Researcher: The target is a bacterial Bro-N domain-containing protein, possibly just one domain of it.

Target sequence: MSNDIKLFEGNQIRSSWDNEKEEWYFSIVDIIGVLTDSKDSGAYWRKLKQRLKEEGSEVVTFCHVLKLKSPKDGKMYKTDVAS

Starting minibinder: SSEEEEEEEERRLLKKLKKNKKKIKKNNEEYERAAASSSSSSEEEEELMEELMEKLGKILGISIADIAAFFKRQQRREREREEE

Backbone model:
Amino acid sequence: MSNDIKLFEGNQIRSSWDNEKEEWYFSIVDIIGVLTDSKDSGAYWRKLKQRLKEEGSEVVTFCHVLKLKSPKDGKMYKTDVAS
Amino acid sequence: SSEEEEEEEERRLLKKLKKNKKKIKKNNEEYERAAASSSSSSEEEEELMEELMEKLGKILGISIADIAAFFKRQQRREREREEE
């Protein structure tokens, strides 16, 4: 898998190419940072994800977990992604 | 041609994203106001906050899909230009 950073309206969105599935995945927390002005996009997403599960939303079924590099420290962390 | 159709669809995605971004911003501001006043809140305010969060969740799910589609289209177009 290869990691890349996309820019949308001046915000970084992490992406990853999965060679086996031949599919691009995008970091949901980064997308939420673009869509909201939240000070903590991770906390925002965790609350939202829980609400979506309780409602039975199909959005949660499209979410996956991949390890992506954090722009803050360069370490790999499990990150919710969507394709 | 099909390039014009893809460019038009890309513009539609951008307009939809901007529209939904405004909705998210408005609802998020309302949620934050309700949360800030919740120290003396009633069950009615908690229900309002739940409704706002549910609405935000639906709009965000749609917007996540739209952003992913936008970048997938851009990458497909870049690959096609490099091949020819």

Modeller: All structures and binding outcomes here are computer predictions, not measurements.

Researcher: True or false: F to K at binder position 71 strengthens binding.

Modeller: False; predicted binding gets much weaker. In the second helix, F71 nestles against target K6, F8, I13 and F26. Lysine leaves no reliable pose, probably because a charge suits this largely hydrophobic patch poorly.

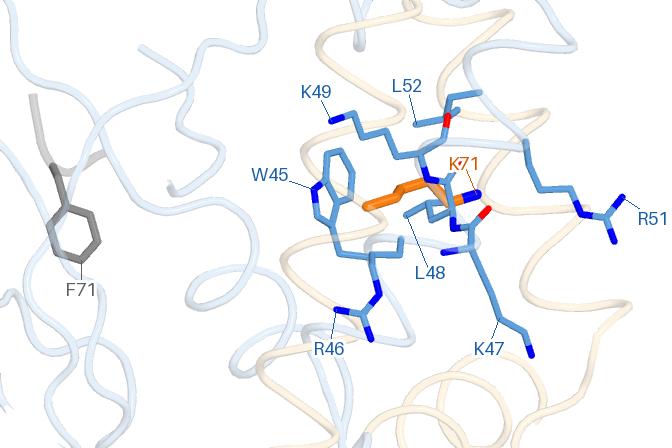
F to K at 71 on the parent's pose, with target W45, L48 and R51; old side chains are gray, new ones orange and target residues blue. Dashes in these pictures mark polar contacts in a single prediction; some don't hold up in repeat predictions, and the text doesn't count them.

Researcher: With L to T at 17 and L to R at 60, does binding go down?

Modeller: Yes, sharply in the prediction, with no dependable pose. First-helix L17 touches target F8, and second-helix L60 meets target L35, Y44 and L48. Losing either oily side chain could be responsible.

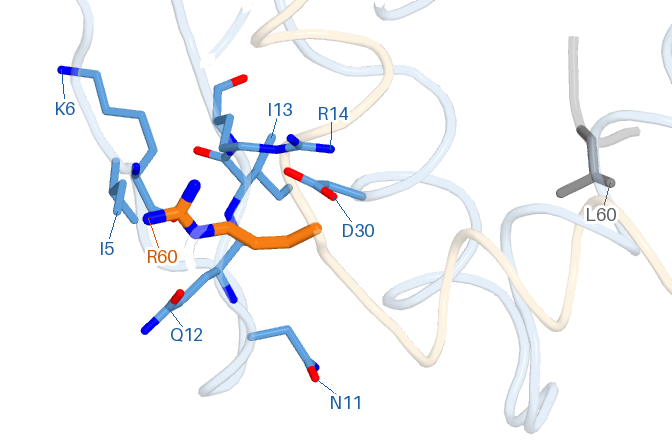
L to R at 60 on the parent's pose, with target K6, I13 and R14.

Researcher: E to D at 50 with F to N at 70: tighter, looser or the same?

Modeller: About the same, as modelled, so the parent stays. D50 gains a salt bridge to target R51 but sits near target E55, a like charge. N70 loses the contact with target F8. These effects may cancel.

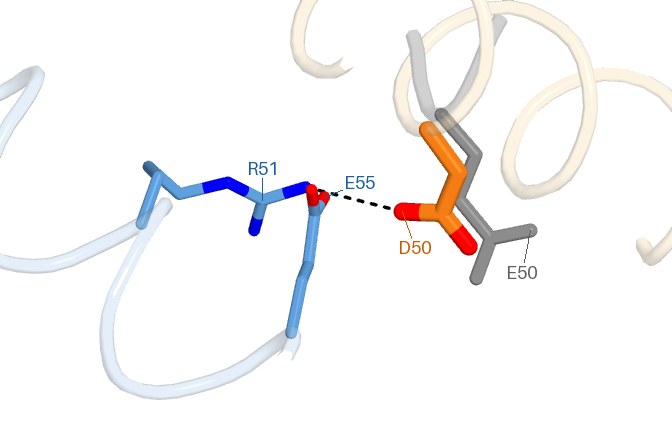
E to D at 50, with the parent laid onto the new pose, beside target R51 and E55.

Researcher: How does F to K at 71 with K to E at 72 change binding?

Modeller: It severely erodes predicted binding, and no clear pose emerges. Binder K72 normally pairs with target E23, which glutamate should repel, but lysine at 71 is damaging enough alone.

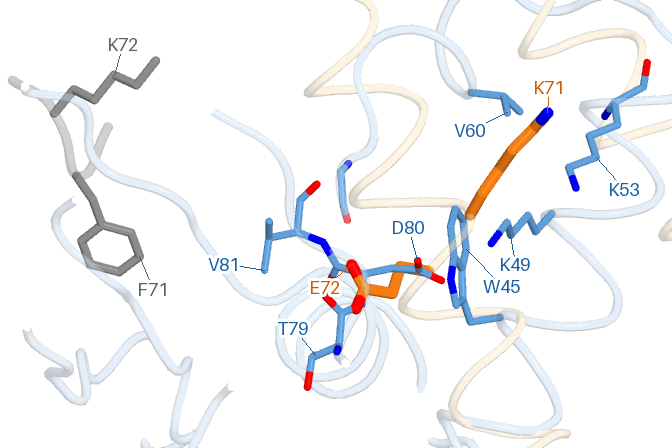
F to K at 71 and K to E at 72 on the parent's pose, with target W45, K49 and D80.

Researcher: True or false: I to Y at 64, K to P at 72 and Q to Y at 75 together strengthen binding.

Modeller: False; expected binding is far weaker, with no trustworthy pose. The original residues touch target I31, E23 and W24 respectively. Proline may disrupt the helix, though no edit is isolated.

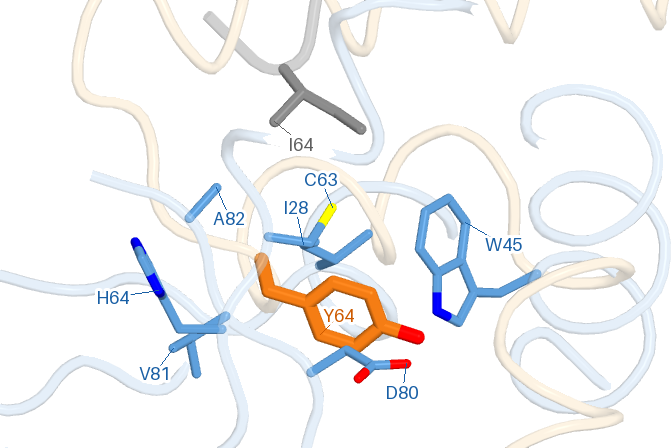
I to Y at 64 on the parent's pose, with target I28, W45 and A82.

Researcher: After M to E at 53 and Q to Y at 75, does binding drop?

Modeller: No, predicted binding rises greatly, making this the parent. E53 gives up methionine's contact with target L48 but forms a salt bridge to target R51. Where Q75 reaches only target W24, Y75 lies against target K6, W24 and F26 and hydrogen-bonds to D4 and S15. A ring with a hydroxyl plausibly suits that mixed surface, though either edit could drive the gain.

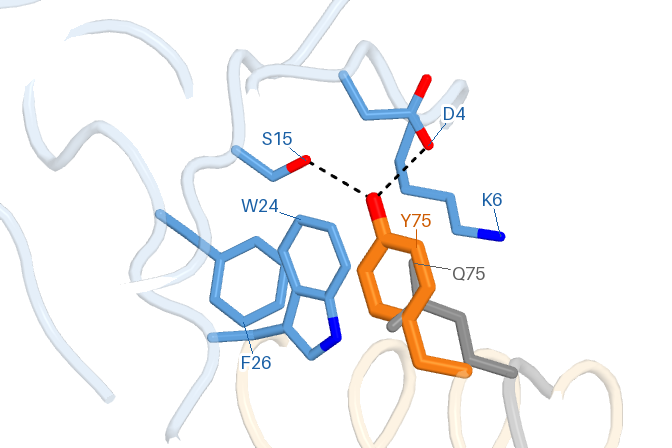
Q to Y at 75, with target D4, K6, S15, W24 and F26.

Researcher: Your verdict on N to Y at 28, I to P at 67 and F to L at 71?

Modeller: Far looser in the prediction, without a credible pose. At stake are N28's hydrogen bond to target Y44, I67's contacts with target I31 and L35, and F71's hydrophobic patch. Another proline within the helix is a suspect.

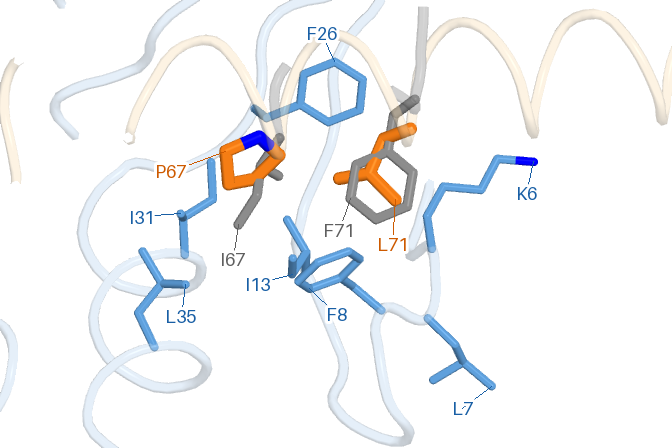
F to L at 71 and I to P at 67, with target F8, F26, I31 and L35.

Researcher: What do K to R at 18, E to A at 53 and G to R at 61 do?

Modeller: They boost predicted binding and are carried forward. Position 18 goes from grazing target E9 to no lasting contact. A53 still touches target R51, while binder E46 takes over the salt bridge. R61 reaches target F62, whereas glycine only brushes target V59. The credit cannot be divided.

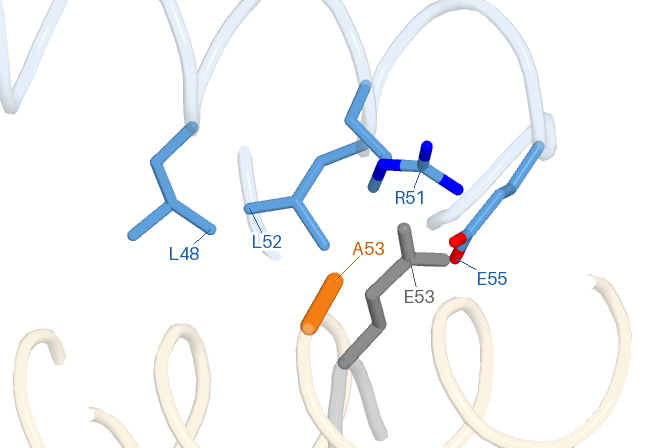
E to A at 53, with the parent laid onto the new pose, beside target L48, R51 and E55.

Researcher: True or false: E to Y at 32 with K to I at 72 strengthens binding.

Modeller: False; computed binding is much weaker. Position 32 only skims the target either way. I72 loses lysine's contacts with target E23, W24 and F26 and its hydrogen bond to S83, which seems the likelier cause.

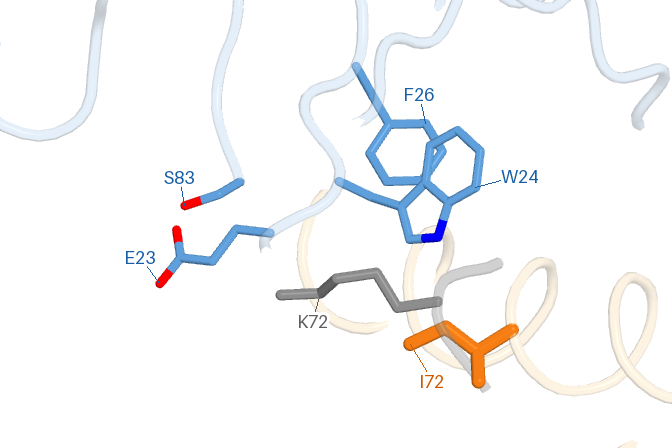
K to I at 72, with target E23, W24, F26 and S83.

Researcher: Does binding fall with E to Q at 46 and A to R at 68?

Modeller: Yes, predicted binding falls steeply. Neutral Q46 loses the salt bridge to target R51. R68 keeps alanine's contacts with target F26 and S83 and adds a hydrogen bond to S83's backbone, but its bulk may disturb the fit.

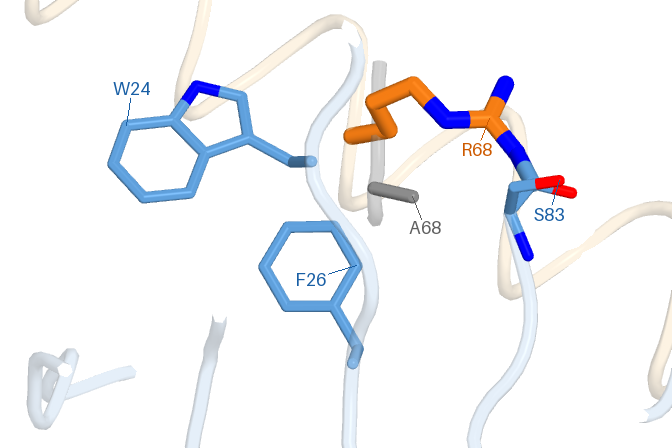
A to R at 68, with target W24, F26 and S83.

Researcher: N to V at 28: tighter, looser or unchanged?

Modeller: Much looser, as modelled. From the first helix, valine still touches target Y44 but cannot make asparagine's hydrogen bond, suggesting that this polar link matters.

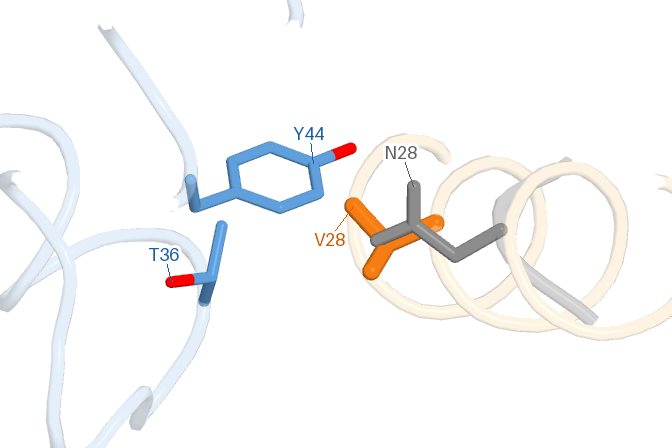
N to V at 28, with target T36 and Y44.

Researcher: Briefly, how does E to A at 46 affect binding?

Modeller: It erodes predicted binding. Alanine loses the salt bridge to target R51 and makes no stable contact. Together with the glutamine candidate, this points to the negative charge being useful.

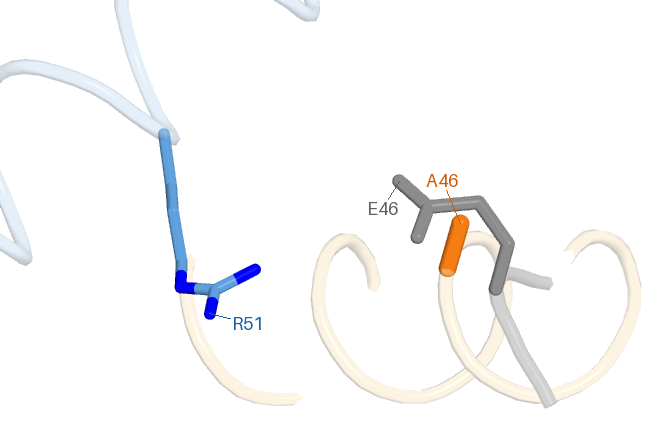
E to A at 46, with target R51.

Researcher: True or false: K to R at 72 strengthens binding.

Modeller: False; expected binding is far weaker. Arginine forms a salt bridge with target E23 but loses the contacts with target W24 and F26 and the hydrogen bond to S83. Positive charge alone seems insufficient, so lysine's slimmer shape may matter.

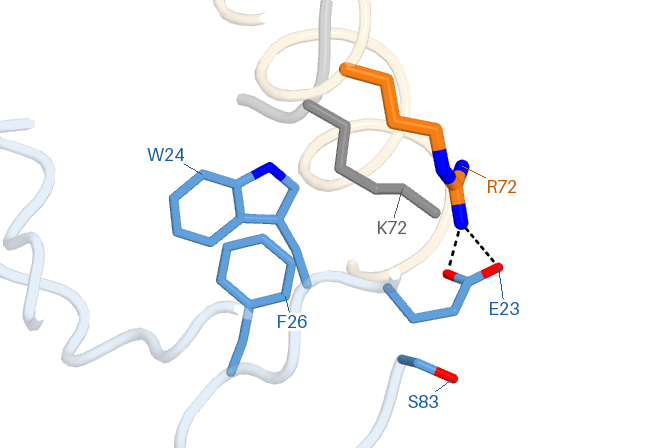
K to R at 72, with target E23, W24, F26 and S83.

Researcher: With M to R at 49, F to Y at 71 and E to W at 78, does binding go down?

Modeller: Yes, predicted binding declines. R49 touches target R51 as methionine does, but brings a like charge. Y71 trades target I13 for W24, and W78 loses the salt bridge to target K6. Any of these could contribute.

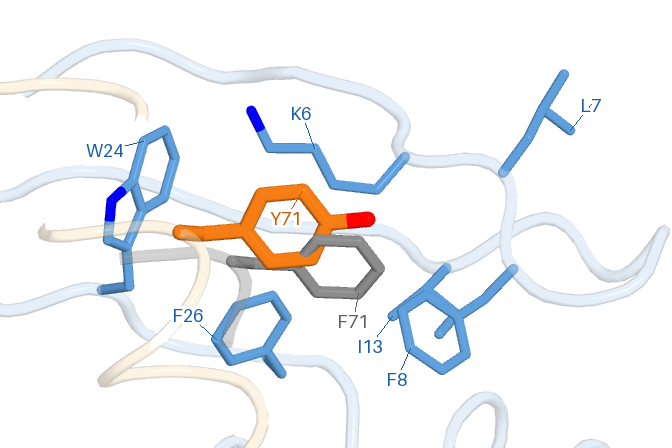
F to Y at 71, with target K6, F8, I13, W24 and F26.

Researcher: Your verdict on E to K at 50 with F to I at 71?

Modeller: About the same in the prediction, so neither is kept. K50 still touches target E55, without the like charge. I71 loses target F8 but retains K6, I13 and F26. Isoleucine may be tolerated, or the edits may offset each other.

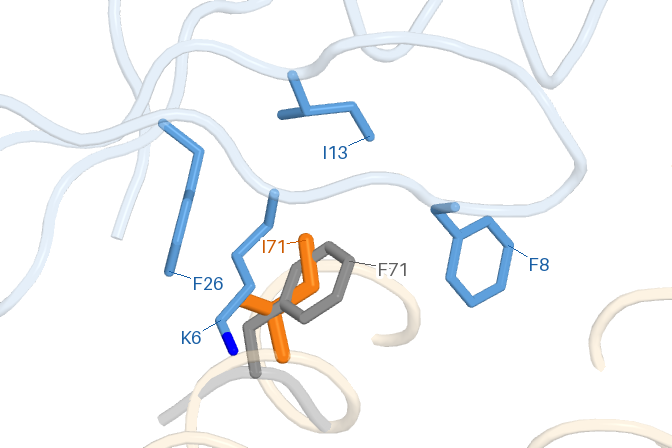
F to I at 71, with target K6, F8, I13 and F26.

Researcher: How do E to M at 50, L to Y at 56 and K to Q at 58 change binding?

Modeller: They greatly erode computed binding. The three positions keep their respective contacts with target E55, L48 and V59, and Y56 adds target Y44. Several hydrophobic contacts shift elsewhere, but nothing clearly explains the drop.

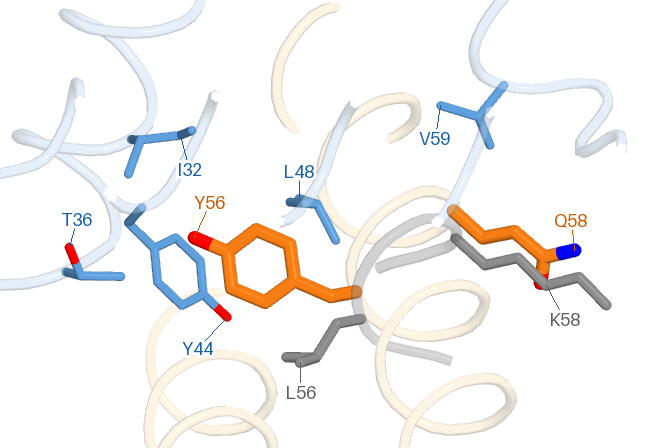
L to Y at 56 and K to Q at 58, with target Y44, L48 and V59.

Researcher: True or false: E to A at 50 strengthens binding.

Modeller: True, predicted binding improves, and the edit is kept. Alanine still touches target E55, and binder E46 gains a backbone hydrogen bond with target R51. Relief of charge repulsion probably helps; with lysine and methionine, accompanying edits could have hidden that benefit.

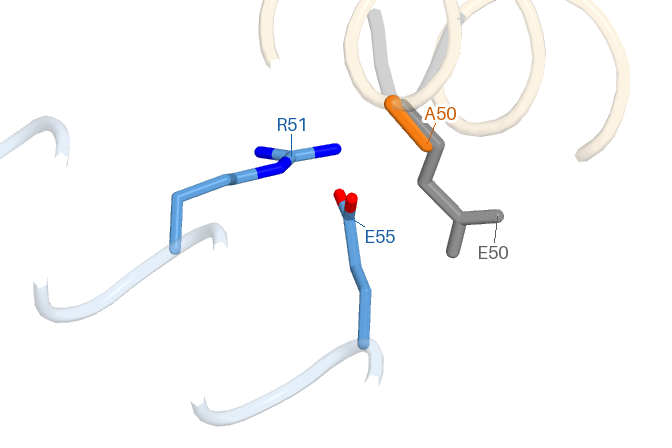
E to A at 50, with target R51 and E55.

Researcher: Which design is best overall?

Modeller: That last candidate, predicted to bind far better than the start. It carries R18, A50, A53, R61 and Y75.

Final sequence: SSEEEEEEEERRLLKKLRKNKKKIKKNNEEYERAAASSSSSSEEEEELMAELAEKLGKILRISIADIAAFFKRQYRREREREEE

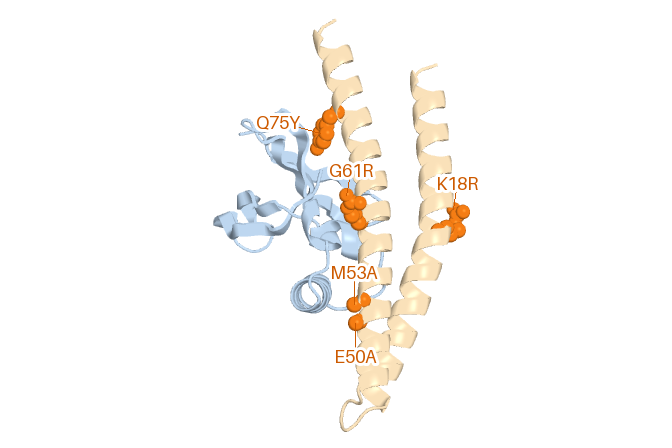
The final complex, with the target pale blue, the binder pale orange and side chains that differ from the start as orange spheres.

Researcher: What does this target want from a binder?

Modeller: The predictions favor hydrophobic binder residues at 17, 60, 64, 67 and especially 71, covering target F8, I13, F26, I31 and L35. Around them, they favor asparagine at 28 for target Y44, glutamate at 46 for target R51, lysine at 72 for target E23 and S83, and alanine at 50 beside target E55. Tyrosine at 75 and arginine at 61 also feature, though each arrives with other edits.

They disfavor lysine at 71, arginine at 72, and losing the hydrogen bond at 28 or the charge at 46. Less certainly, they argue against helix prolines, bulk at 68 and a positive charge beside target R51.